Editing a minibinder against an Hpt domain-containing protein

The target is an Hpt domain-containing protein from the Bacteroidota/Chlorobiota group.

Target sequence: MTGNHVPGSYKYIDLNRFIHMTGNDDELKSIMLKKYIDTVARWGSDLFVAMERADFEAMRRVLHQMKPHLTMIGSEFLEKMITELHQLCHAGASEMAEIRRITTDFRDLVPDMTRELENEYEKTNG

Starting minibinder: RRRRRSRRRRREEREELKRLFRKLARAFARLARENGGNLSPDSIERLEVLRDLLEDMMDEFEEEDD

Predicted complex (target, then binder):
Amino acid sequence: MTGNHVPGSYKYIDLNRFIHMTGNDDELKSIMLKKYIDTVARWGSDLFVAMERADFEAMRRVLHQMKPHLTMIGSEFLEKMITELHQLCHAGASEMAEIRRITTDFRDLVPDMTRELENEYEKTNG
Amino acid sequence: RRRRRSRRRRREEREELKRLFRKLARAFARLARENGGNLSPDSIERLEVLRDLLEDMMDEFEEEDD
Repeated sequence: MTGNHVPGSYKYIDLNRFIHMTGNDDELKSIMLKKYIDTVARWGSDLFVAMERADFEAMRRVLHQMKPHLTMIGSEFLEKMITELHQLCHAGASEMAEIRRITTDFRDLVPDMTRELENEYEKTNG
Repeated sequence: RRRRRSRRRRREEREELKRLFRKLARAFARLARENGGNLSPDSIERLEVLRDLLEDMMDEFEEEDD
């Protein structure tokens, strides 16, 4: 598998599907990666703000928006994390301790996820 | 004869985004042809995700035109 070798492989993102669907076009990849870097940070912030307000409906809306993108660029770990959080937000206040824990965990990994996206962006732009 | 540099730059960015939409549309058409004219539901969903991402970017520029 020589075409997929990446030294120091990513922990939080998985771009195989993204690269395939963009036809490995460097320009499409670059523009979309830059947009994803901003978008991931916004998701972490929006989820945390909604959690602090106990606004589970707002959390569910953000999670619903996130899930399709995570099937494109996210590792299986992130997909499972967000799916679990989405389920907990249906129960709401009775699950607040777990909702807080997972929301905080996601916020805390955003910098690492962003670093991985930036690394791929830099590889694409040289 | 005054020319607004920022308005010209925004037109260039908008044309670049339109070109990127065409690139994505060609990738979509290519995938459909490779599968005998039928894309899997997964492939369609993923292309729609990427299209939606580009549309968000285009909407940002359209708001500045109004």

Every structure and every effect on binding described here comes from computation rather than experiment.

1. According to the prediction, glutamate in place of Leu54 makes the starting binder worse at holding the target. Leu54, on the binder's second helix, rests against target Met32, and the edited binder has no reliable modelled position. A charged group probably suits this nonpolar contact poorly. The starting design remains the current lead.

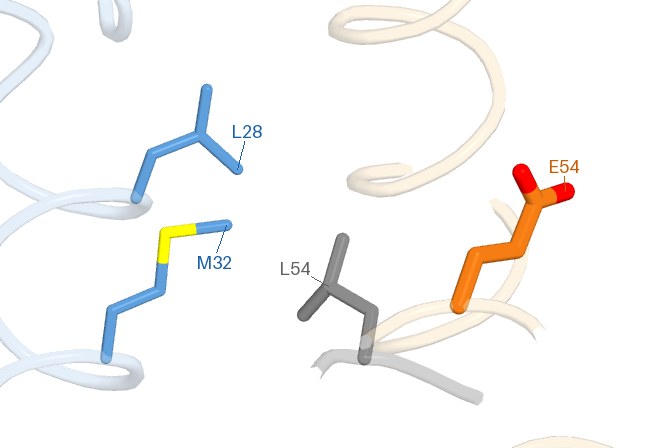
Glutamate in place of Leu54, overlaid on the earlier pose near target Leu28 and Met32, with the old side chain gray, the new one orange and target residues blue. The close-ups each come from a single predicted structure, whose polar contacts are dashed; a bond that most other predictions lack is treated as absent in the text.

2. Given alanine in place of Arg46 and leucine in place of Glu60, the binder is expected to bind worse. On the second helix, Arg46 lies against target Arg17, Met21 and Met72 and hydrogen-bonds to the backbone of target Thr71, while Glu60 forms a salt bridge with target Lys35. The new binding arrangement is uncertain. Alanine lacks the reach and leucine the charge, so either could be responsible. Neither is kept.

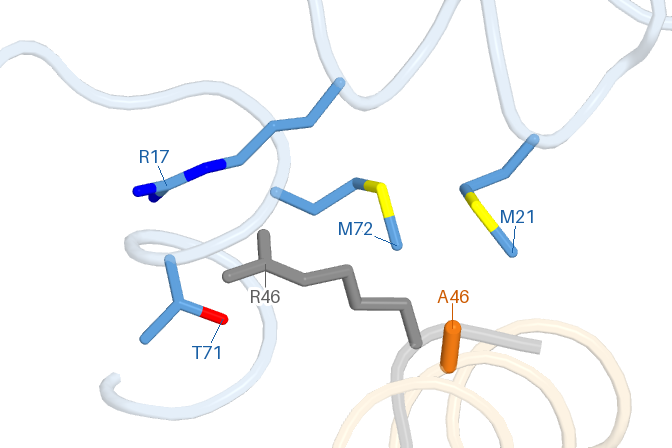
Alanine in place of Arg46, overlaid on the earlier pose near target Arg17, Met21, Thr71 and Met72.

3. For glutamine in place of Glu48, the predicted binding verdict is neutral. Neither side chain keeps in contact with the target from this spot on the second helix, which may explain why the charge matters little. The current lead stands.

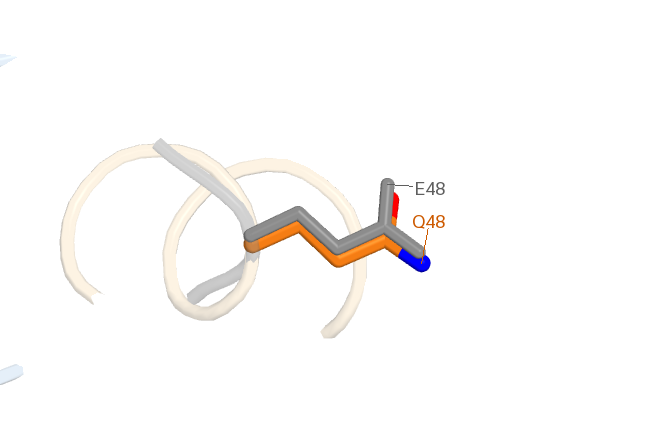
Glutamine in place of Glu48, with no target residue close enough to draw.

4. According to the prediction, aspartate in place of Glu60 makes the binder better at holding the target. Both acids form a salt bridge with target Lys35. Aspartate is shorter and may hold its charge more steadily, but the contacts themselves do not explain the gain. This design becomes the current lead.

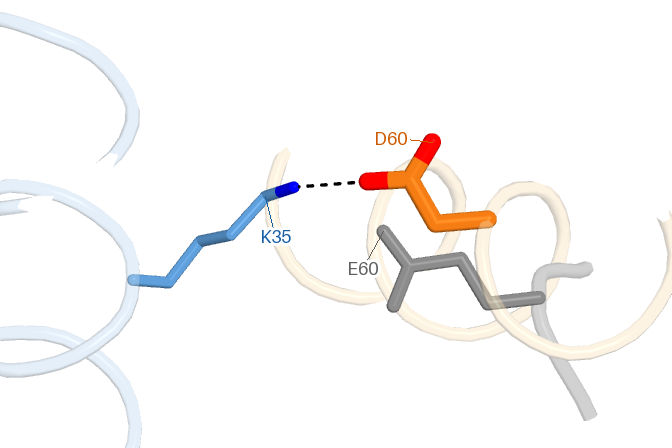
Aspartate in place of Glu60, beside target Lys35.

5. With tyrosines in place of both Arg46 and Leu50, the binder is expected to bind far worse. Leu50 sits on the second helix among target Phe18, Met21, Met32 and Met72, and Arg46 shares the Met21 and Met72 contacts. The model cannot place the new design with confidence. Two rigid rings may crowd this nonpolar patch, though their effects cannot be separated. Both edits are dropped.

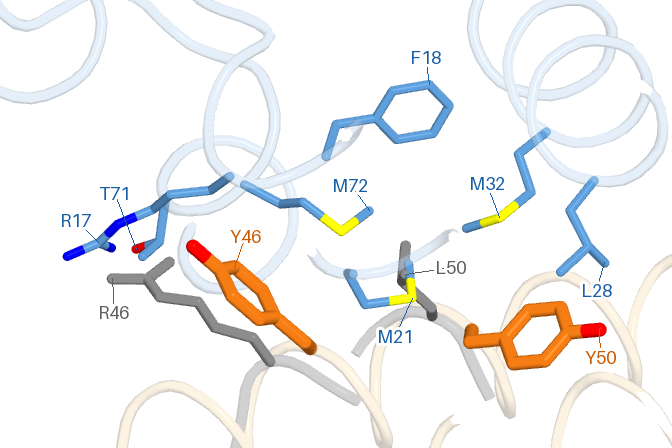
Tyrosines in place of Arg46 and Leu50, with target Arg17, Phe18, Met21, Leu28, Met32, Thr71 and Met72.

6. For asparagine in place of Lys23 and methionine in place of Arg30, the computed verdict is strongly unfavorable. On the binder's first helix, Lys23 forms salt bridges with target Asp25 and Glu27, while Arg30 only grazes target His20 and Gly23. No dependable complex emerges. Losing the positive charge opposite those acids is a plausible cause, but Arg30 changes too. The current lead is unchanged.

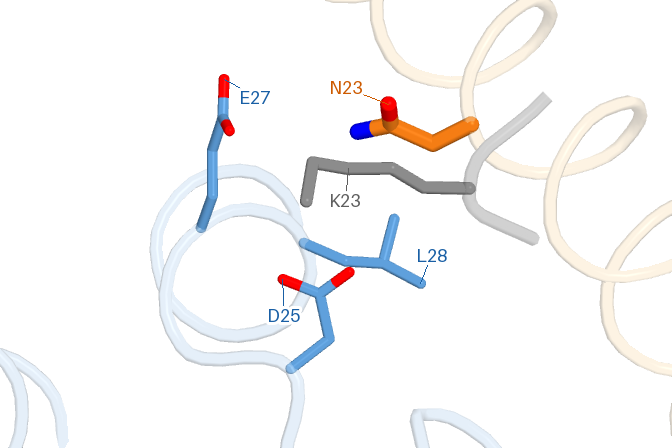
Asparagine in place of Lys23, with target Asp25, Glu27 and Leu28.

7. According to the prediction, aspartate in place of Glu45 together with alanine in place of Val49 improves the binder's hold. Both sit on the second helix. Glu45 has no lasting target contact, whereas Asp45 brushes target Pro68. Ala49 keeps the valine's contacts with target Pro68 and His69 but no longer reaches Met72. Elsewhere, binder Glu34 gains a hydrogen bond to target His20. Smaller side chains may let the helix settle more comfortably, although neither edit can be credited alone. Both enter the current lead.

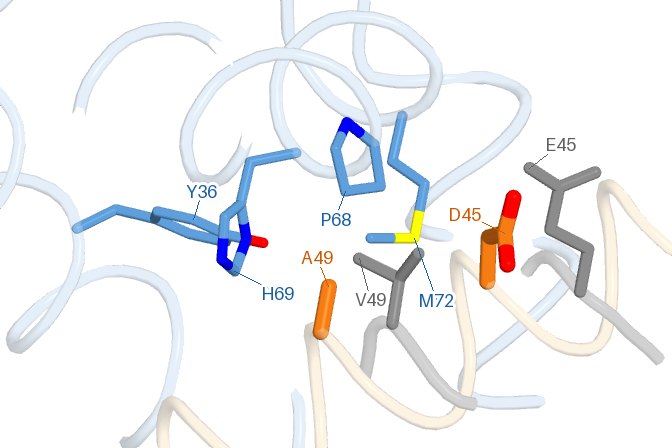
Alanine in place of Val49 and aspartate in place of Glu45, with target Tyr36, Pro68, His69 and Met72.

8. Given serine in place of Ala49 and lysine in place of Asp60, the binder is expected to bind far worse. Ala49 lies against target Pro68 and His69, and Asp60 pairs with target Lys35. The new design's placement is unreliable. Lysine would set like charges together, and serine would add a hydroxyl to a snug contact, so both are suspects. Neither is kept.

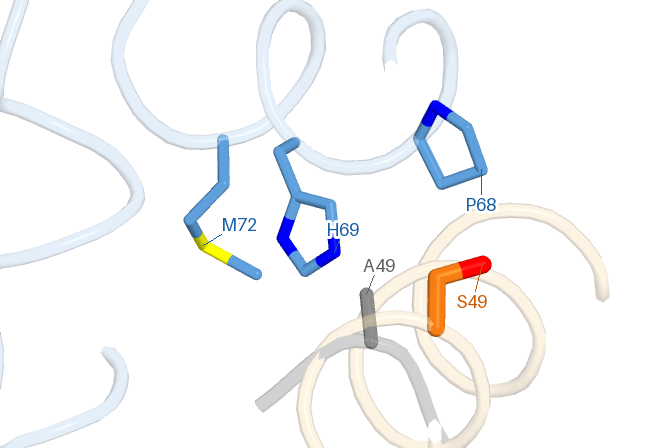
Serine in place of Ala49, with target Pro68, His69 and Met72.

9. For asparagine in place of Leu20 and arginine in place of Lys23, the predicted verdict is strongly unfavorable. Leu20, on the first helix, rests on target Glu27, Leu28 and Ile31, and Lys23 pairs with target Asp25 and Glu27. The model finds no convincing fit. Arginine preserves the charge but changes its shape, while asparagine is polar and a poor helix former. The cause remains unresolved, and the current lead stays.

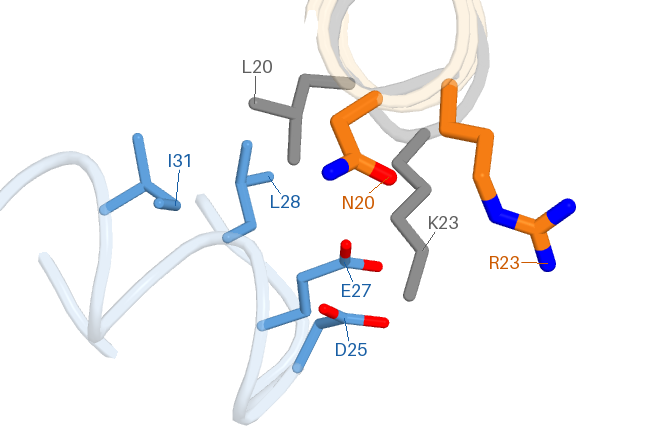
Arginine in place of Lys23 and asparagine in place of Leu20, overlaid on the earlier pose near target Asp25, Glu27, Leu28 and Ile31.

10. According to the prediction, phenylalanine in place of Leu24 with alanine in place of Leu53 makes the binder far worse at holding the target. Leu24 meets target Met32 from the first helix, and Leu53 nestles among target Met32, Lys35, Tyr36, Thr39 and His69 from the second. The resulting complex is uncertain. Alanine probably leaves that pocket underfilled, and the new ring at 24 may also fit badly. Both edits are discarded.

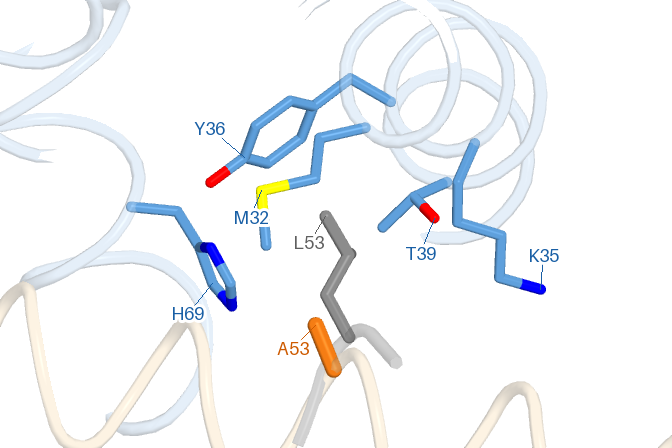
Alanine in place of Leu53, overlaid on the earlier pose near target Met32, Lys35, Tyr36, Thr39 and His69.

11. With glutamine in place of Leu20 and histidine in place of Arg46, the binder is expected to bind about the same. Gln20 stays against target Glu27 and Leu28, loses Ile31 and hydrogen-bonds to the Leu28 backbone. His46 keeps the contacts with target Met21 and Met72 and the hydrogen bond to Thr71, without the like-charge encounter with target Arg17. Binder Leu17 now reaches target Ile31, but binder Arg19 loses its salt bridge to target Glu27. These gains and losses may cancel. The current lead is retained.

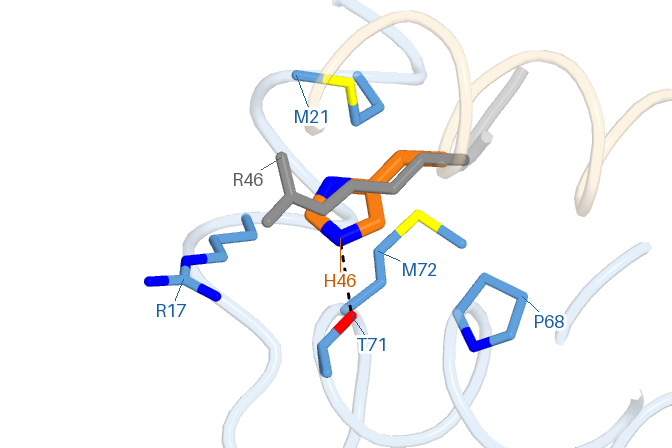
Histidine in place of Arg46, with target Arg17, Met21, Pro68, Thr71 and Met72.

12. For leucine in place of Asp42, the computed verdict is strongly unfavorable. Asp42 makes no sustained target contact, and the edited binder cannot be placed reliably, so contacts offer no explanation. An acid near the start of a helix, here the second, often stabilizes it, and that support may be lost. Asp42 stays.

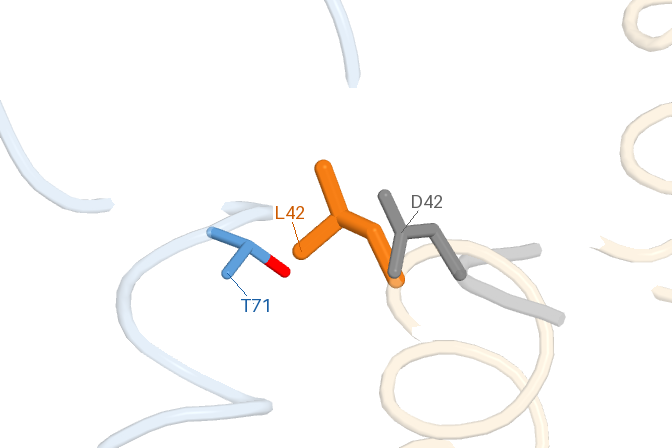
Leucine in place of Asp42, with target Thr71.

13. According to the prediction, glycine in place of Leu20 with phenylalanine in place of Leu53 strengthens the binder's hold. Gly20 only skims target Leu28 and Ile31, while binder Glu16 now leans on Ile31. Phe53 meets the same target residues as the leucine: Met32, Lys35, Tyr36, Thr39 and His69. The gain comes even though binder Leu50 loses target Phe18 and binder Asp60 loses its salt bridge to target Lys35. The larger ring may fill its pocket better, but glycine's share is unknown. This design becomes the current lead.

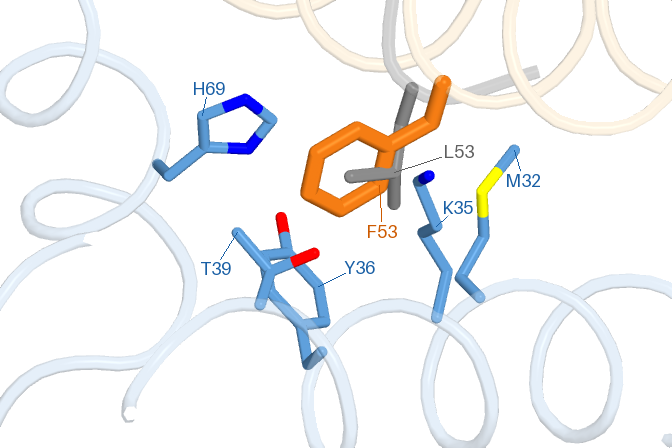
Phenylalanine in place of Leu53, with target Met32, Lys35, Tyr36, Thr39 and His69.

14. Given alanine in place of Leu24 and methionine in place of Arg46, the binder is expected to bind far worse. Leu24 now has only a glancing contact with target Leu28, while Arg46 still lies along target Arg17, Met21 and Met72 and hydrogen-bonds to Thr71. No trustworthy arrangement results. Methionine's side chain cannot donate that bond, and alanine might loosen the packing between the binder's helices. Either could matter, and neither is kept.

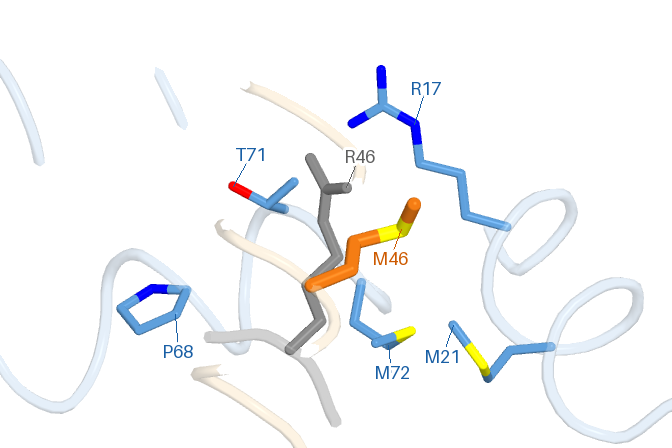
Methionine in place of Arg46, with target Arg17, Met21, Pro68, Thr71 and Met72.

15. For alanine in place of Arg33, the predicted verdict is neutral. This first-helix position has no persistent target contact with either residue, so its charge appears dispensable. The current lead stands.

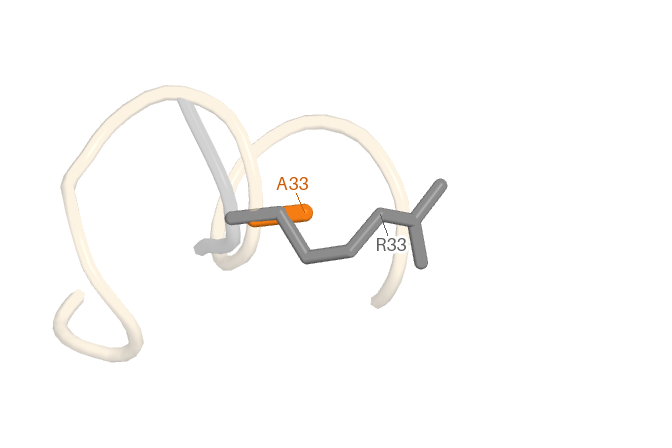
Alanine in place of Arg33, with no target residue close enough to draw.

16. According to the prediction, leucine in place of Asp42, now applied to the lead carrying Gly20 and Phe53, makes the binder far worse at holding the target. As in design 12, the aspartate has no regular target contact, yet the leucine version lacks a credible placement. The repeat suggests an indirect role, perhaps in the binder's own shape. The edit is dropped.

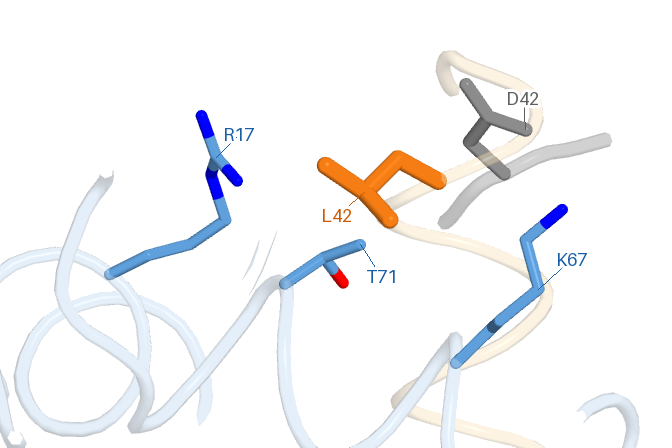
Leucine in place of Asp42, overlaid on the earlier pose near target Arg17, Lys67 and Thr71.

Design 13 is the best overall, carrying Gly20, Asp45, Ala49, Phe53 and Asp60. It is predicted to bind far better than the starting design, and its interface is modelled with confidence.

Final minibinder: RRRRRSRRRRREEREELKRGFRKLARAFARLARENGGNLSPDSIDRLEALRDFLEDMMDDFEEEDD

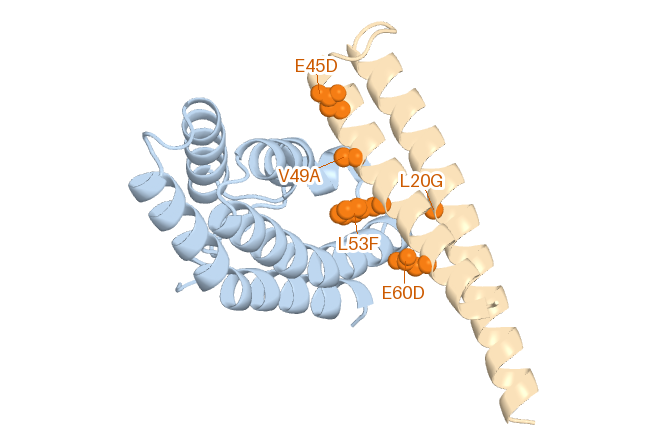
The whole final complex, with the target pale blue, the binder pale orange and side chains that differ from the start as orange spheres.

The predictions favor a nonpolar face set against the target's methionines. Binder Leu31 and Leu47 cover target Met21, binder Leu50 and Leu54 meet target Met32, and binder Met57 lies on target Ile31 and Lys35. The best design pairs a large hydrophobic residue at binder position 53, beside target Tyr36 and His69, with a small one at 49, against target Pro68. Position 20 can do without a large side chain, at least alongside Phe53.

Around this face, the favored binder residues are polar. Arg19 and Lys23 answer the target's acidic Asp25 and Glu27 patch, and Arg30 hydrogen-bonds to the backbone of target His20 and Met21. Position 46 appears to suit arginine or histidine, which both touch the methionines and hydrogen-bond to target Thr71. Aspartate is preferred over glutamate at 60, although its salt bridge is absent from the final model.

The clearest edits to avoid, by these predictions, are glutamate at binder position 54 and leucine at 42. Tyrosine at 50, alanine at 53, lysine at 60 and replacements of Lys23 or Leu24 also warrant caution, though each appears only in a pair of edits.